The target is the STAS/SEC14 domain-containing protein from Paraglaciecola.

Target sequence: MIEHGSFELEITGNVLILRAFDSWNYQTASRWVEETKELASHLKSNPWLCICDLTQWELATPDIHYAVLDLNLWLDENNLRYLAIVHNSALQKAVLQKSHEVFRNVEVEYFSNLDEGYAWLESVSSSLDSKNSKASNHL

Starting binder sequence: NNLKDFLLLLFQLKMAFIFMYMHKKAKKKVSKEEAERFEEVLVKVVNENEASSEEMIEKIREYAEEEGLSEVFDLFMKMP

Modelled complex:
Amino acid sequence: MIEHGSFELEITGNVLILRAFDSWNYQTASRWVEETKELASHLKSNPWLCICDLTQWELATPDIHYAVLDLNLWLDENNLRYLAIVHNSALQKAVLQKSHEVFRNVEVEYFSNLDEGYAWLESVSSSLDSKNSKASNHL
Amino acid sequence: NNLKDFLLLLFQLKMAFIFMYMHKKAKKKVSKEEAERFEEVLVKVVNENEASSEEMIEKIREYAEEEGLSEVFDLFMKMP
């Protein structure tokens, strides 16, 4: 079965950025999980942040839930600290909140526009830098 | 409990998928205002954490009826 939907992943500093597009099938979700873990392996030695831009994402077929759960558990155990979710609907938000109940170490926040998501990450990043950057002084 | 919670989450994700599909396919028959109010019904049911998919469907029906959205619910149930 071919992939439906698409995504873009990139790292900027200690922020992993997801941009998701259209409706995902299982093949797309599986690749997303694999690629997210691969990229995040470069970040996981220290606390890091993630923003998921779902403003152009329609949702996935229900069969991806196991993959989503697997990734969320991995993220929680691998130093993700702050996760910004930029959603496009109240239902999308409500369903995602349920899937995020597994997080013990990740603070998740939900936004309806991308600028607010980035602004929140900037504010919490100062907290991380202060905690990790004792030698940086003057911060 | 864990299996039950997992199956319930799978149902909630299926509900979200059906709603997105319905909104995209049925926009001529459902106004934007009606779709938004039906979405609120779905959010309420998702947040109530019901024990089975049958119970969730019955709650959606009940709340939709209270909101005057029974025809929207009927379309929702006919979506593939």

All structures and outcomes here were computed, so every statement about binding rests on a prediction of the interface and none on a measurement.

The first round tried F6V/L13F/F17E, and predicted affinity fell. All three sites lay on the binder's first helix, where F6 had rested on target H65 and Y66, L13 on target P62, H65 and V95, and F17 on target T61 and P62. The variant could not be placed reliably. A charge against proline was a plausible liability, but the mutations could not be separated.

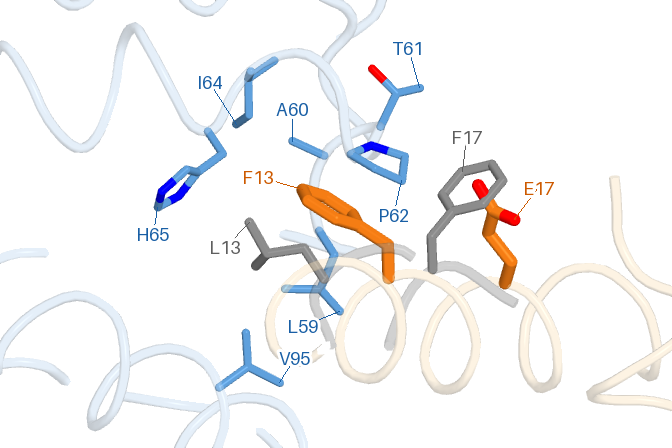
L13F and F17E laid onto the earlier pose near target P62, H65 and V95, with old side chains gray, new ones orange and target residues blue. The close-ups each come from a single predicted structure, whose polar contacts are dashed; a bond that most other predictions lack is treated as absent in the text.

N2S left predicted binding essentially unchanged. Neither residue at this loop position held on to the target. Binder V46 and N49 gained hydrogen bonds to target K98, to no evident benefit, and the starting sequence remained the working design.

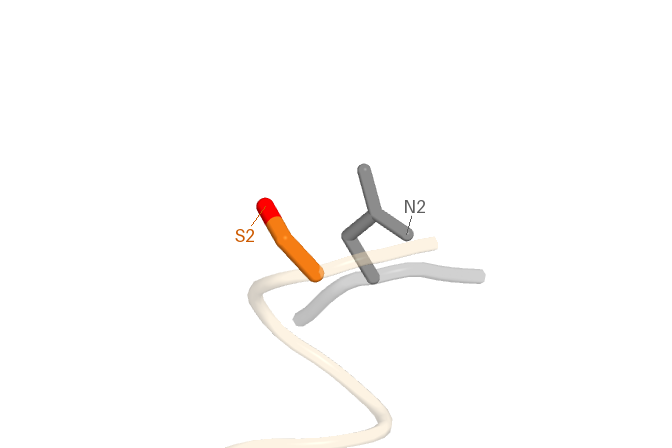
N2S, with no target residue near enough to draw.

I18L was predicted to be harmless and was not kept. Both isomers stayed clear of the target, and small changes elsewhere, including a weakened contact between binder K24 and target E58, made little net difference.

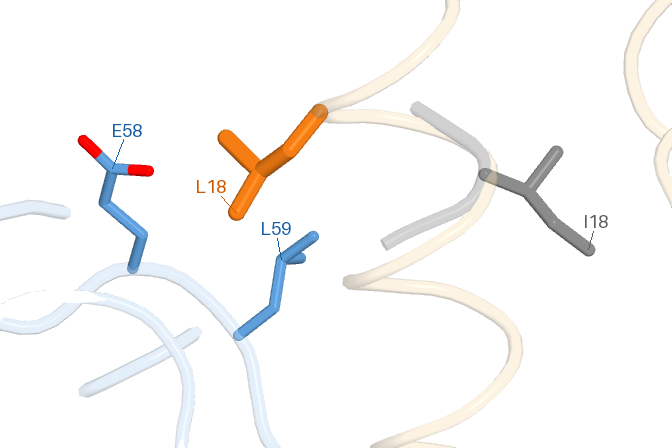
I18L with target E58 and L59, the old binder laid onto the new pose.

F17I/F19Y/K24Y underperformed in silico and gave no trustworthy pose. Binder F17 had covered target T61 and P62, F19 had touched target L91, and K24 had formed a salt bridge with target E58. Tyrosine could not replace that charge pairing, though the reshaped hydrophobic contacts may also have mattered.

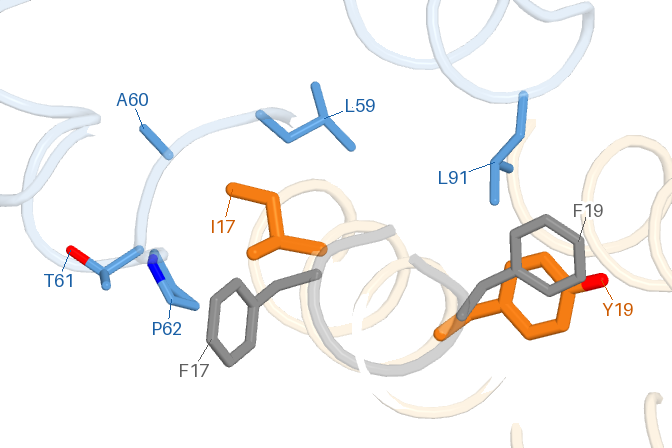
F17I and F19Y laid onto the earlier pose, with target T61, P62 and L91.

With L13Q/N47H, predicted affinity held about level. Glutamine kept the leucine's contact with target V95 but gave up P62 and H65. On the second helix, H47 settled against target A94, which the asparagine had only grazed. One change may have offset the other, and neither was carried forward.

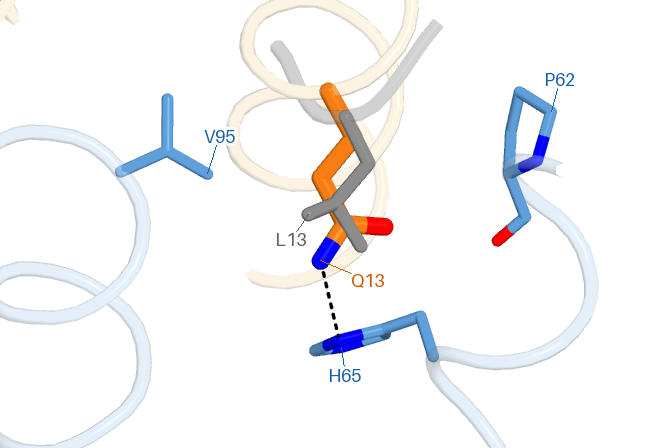
L13Q beside target P62, H65 and V95.

Y21M was predicted to be helpful and became the working design. Neither side chain touched the target consistently. The backbone of binder V46 gained a hydrogen bond to target K98, but that bond had also appeared in neutral rounds, so the contacts did not explain the gain.

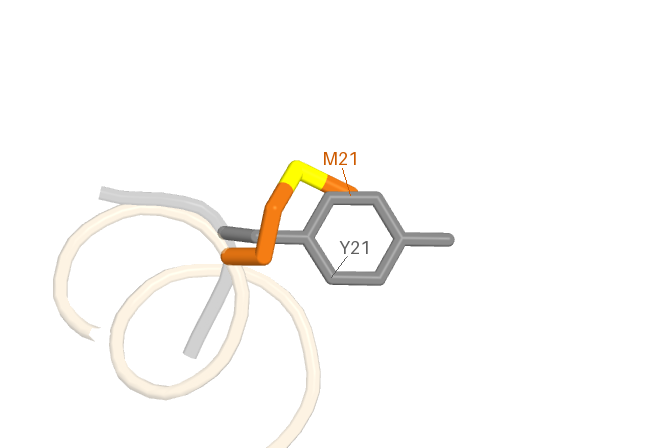
Y21M, with no target residue within drawing range.

Next came N1H/L7E/L10A, which improved predicted binding. H1 reached target V102, whereas the asparagine had been free, and position 7 stayed out of contact. Shortening L10 to alanine kept its contact with target H65 and released P62. A smaller residue may have eased the helix's approach, although no mutation was tested alone. All three were kept.

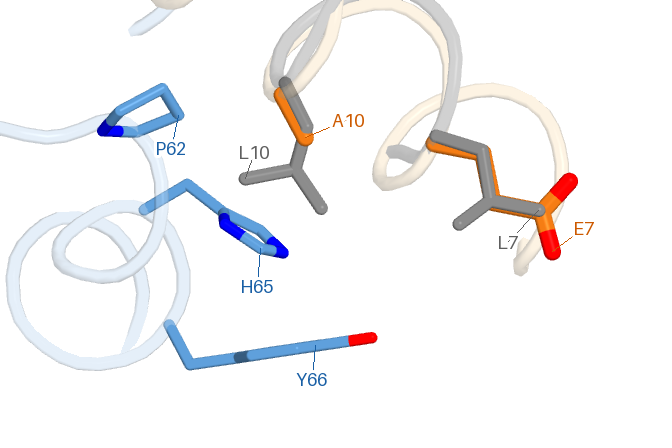
L10A and L7E near target P62, H65 and Y66.

F6Y/E39K was far less likely to bind, by the model, and had no dependable pose. Binder F6 had lain against target Y66 and L69. E39, on the second helix, had hydrogen-bonded to target S89 and the backbone of L91. A carboxylate suits the exposed amides at the start of a helix, and lysine presumably could not do that job, though the added hydroxyl at position 6 may have contributed.

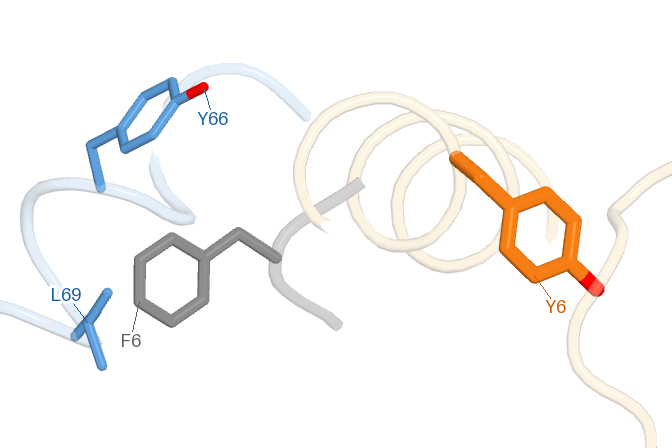
F6Y laid onto the earlier pose beside target Y66 and L69.

Predicted affinity fell sharply with M20H/E39M/V43E, and the binder's position became uncertain. M20 had leaned on target E58, and V43 on the nonpolar patch of target A90, L91 and A94. The variant removed the hydrogen-bonding side chain of E39 while bringing a charge to that patch, and either could have been costly.

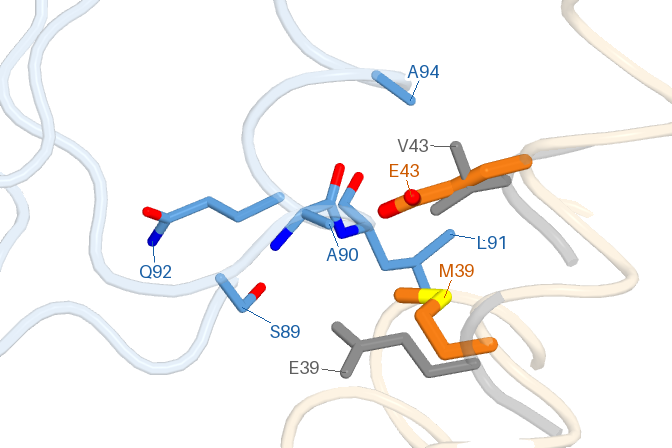
E39M and V43E laid onto the earlier pose, with target S89, A90, L91 and A94.

F17K/E39A was predicted to be very harmful, again without a convincing pose. Lysine replaced a ring that had touched target A60, and alanine could not accept the hydrogen bonds from target S89 and L91. Each replacement of E39 had now accompanied a large loss, which suggested that it was an anchor, although it never changed alone.

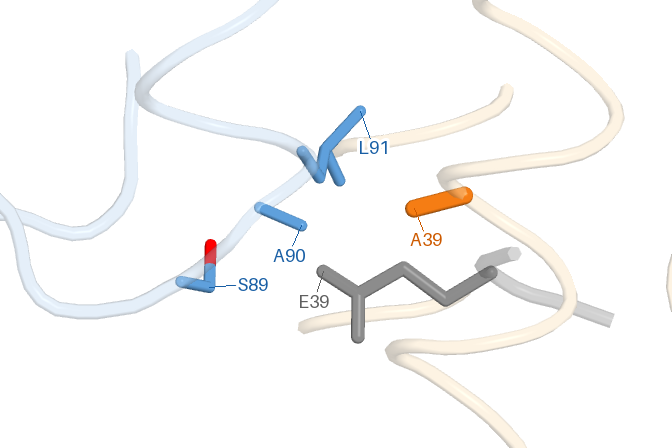
E39A with target S89, A90 and L91.

L9M/A16E/L42Y greatly reduced predicted binding and left the complex poorly defined. Binder L9 had met target K98 and S99, while A16 and L42 both touched target L91. A glutamate and a bulky tyrosine around that leucine probably fitted badly, but the methionine could not be cleared of blame.

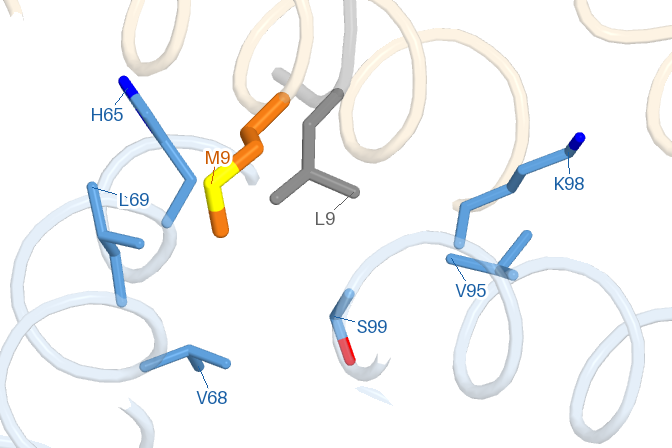
L9M laid onto the earlier pose near target L69, K98 and S99.

K14Y/E48Q/S53P outperformed the working design in silico by a wide margin and replaced it. Lysine had touched only target P62, whereas tyrosine spanned P62 and H65, both ring-shaped partners that suit an aromatic face. Positions 48 and 53, in a loop and the third helix, made no lasting contact before or after.

The pose also shifted. Binder F6 reached target L73 and E7 hydrogen-bonded to target Y66, while H1 left target V102 and A10 left target H65. The tyrosine was the most direct explanation, but the other mutations could have helped reseat the binder.

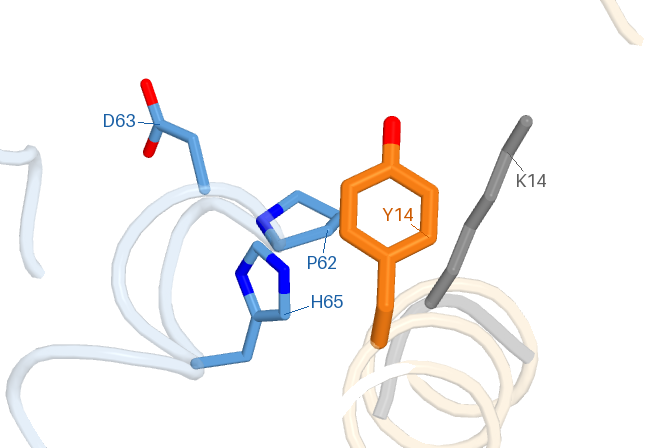
K14Y with target P62, D63 and H65, the old binder laid onto the new pose.

F11G/H23F raised predicted affinity and was carried forward. Position 11 was off the interface with either residue. F23 touched target L91 as the histidine had, plausibly giving it a more hydrophobic partner, though the glycine's share was unknown. The backbone of binder Q48 gained a hydrogen bond to target K98, while E39 lost its bond to target S89 and N49 its bond to K98.

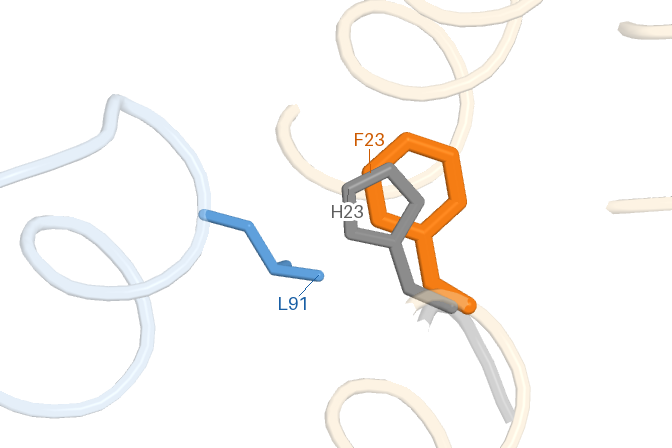
H23F against target L91.

L13V/L42M/V46G underperformed badly in silico. Valine kept the contacts of L13 with target H65, L69, K98 and S99 but fell short of V68, and M42 still touched target L91. Glycine lost everything V46 had provided, namely packing against target A94 and K98 and the backbone hydrogen bond to K98. That looked the likeliest cause, particularly as glycine also destabilizes helices, but it was not isolated.

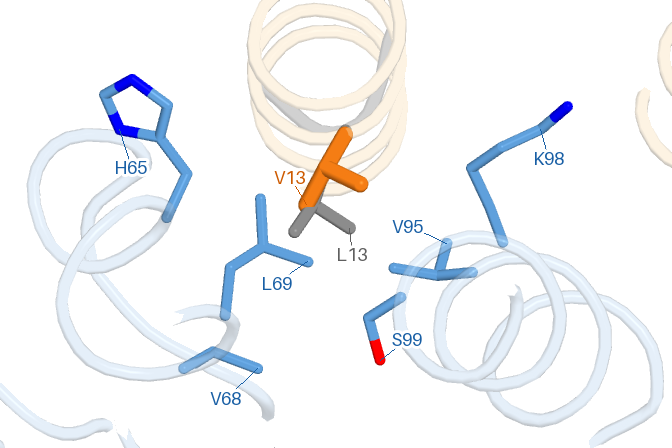
L13V among target H65, V68, L69, K98 and S99.

I60V made no real difference to predicted binding and was left out. This site on the binder's third helix did not engage the target with either side chain.

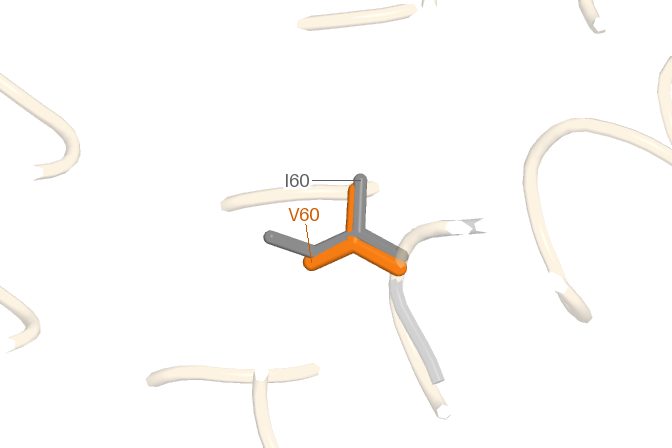
I60V, with no target residue close enough to show.

L3K/N47E/M79F was predicted to be harmless and was likewise set aside. Binder positions 3 and 79 remained out of contact. E47 only brushed target Q97 and K98, much as the asparagine had, so an opposite charge near that lysine brought no apparent reward.

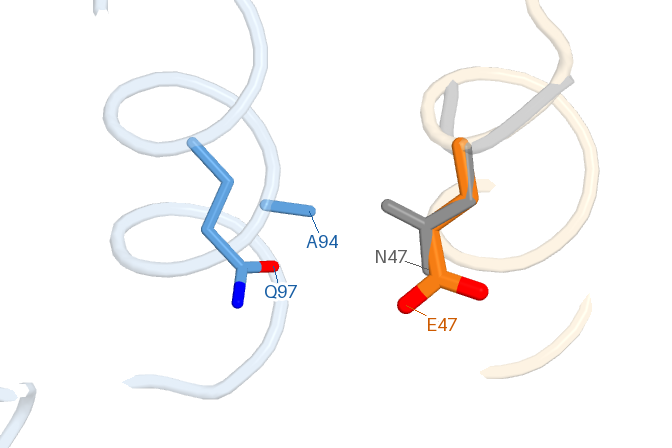
N47E near target A94 and Q97.

By the model, K4E/A16G was about as likely to bind as the working design, which stayed in place. The charge reversal occurred away from the target. Glycine loosened the alanine's contact with target V95, but binder V46 picked up that residue, perhaps compensating.

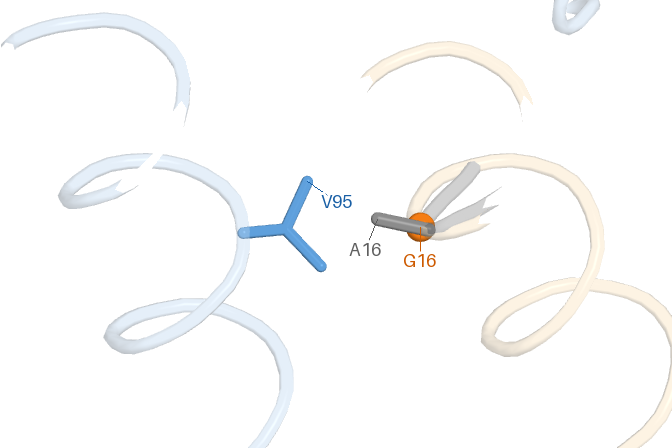
A16G beside target V95.

Predicted affinity was also steady with F17L/I18L/N47Q, which was not adopted. L17 retained target P62, H65 and V95 while losing the phenylalanine's reach to A60 and I64. L18 touched target P62 as isoleucine had, and position 47 remained peripheral. In this pose, an aromatic ring at position 17 seemed dispensable.

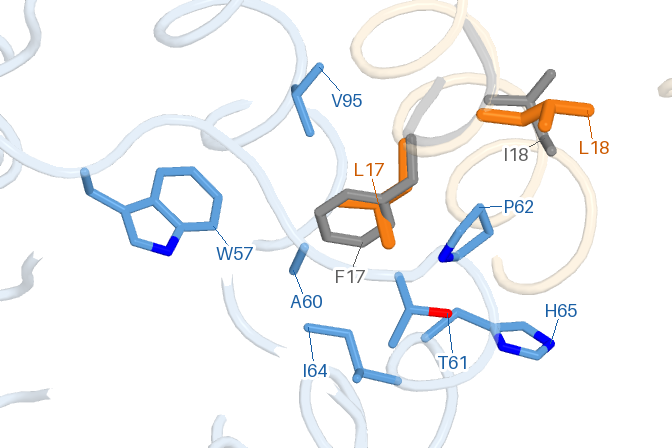
F17L and I18L with target A60, P62, I64, H65 and V95.

The best design overall was the one reached with F11G/H23F, carrying N1H/L7E/L10A/F11G/K14Y/Y21M/H23F/E48Q/S53P. Its predicted binding was far better than that of the start, with a confidently modelled interface.

Final binder sequence: HNLKDFELLAGQLYMAFIFMMMFKKAKKKVSKEEAERFEEVLVKVVNQNEASPEEMIEKIREYAEEEGLSEVFDLFMKMP

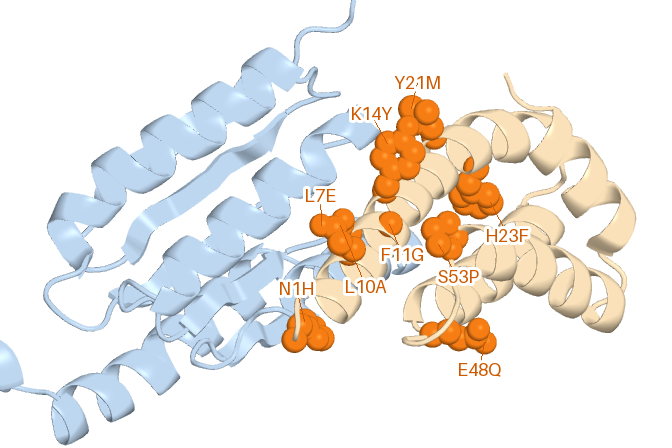
The final complex, with the target pale blue, the binder pale orange and side chains that differ from the start as orange spheres.

For this target, the predictions favored a largely hydrophobic face on the binder's first helix. F6 covered target Y66, L69 and L73, and L9 and L13 lay between target H65, L69 and K98. An aromatic residue at 14 and phenylalanine or leucine at 17 suited target P62 and H65, with M20 and M21 against target L59. Small residues served at binder positions 10 and 16. Target L91 and A94 were best met by nonpolar side chains, drawn from binder F23, L42, V43 and V46.

The favored polar contacts were binder E39 with the backbone of target A90 and L91, K24 with target E58, and E7 with target Y66, while Q12 and the backbones of V46 and Q48 held target K98. The predictions argued against replacing E39, putting charges at 16, 17 or 43, or stripping the side chain from V46, although each warning came from combined mutations.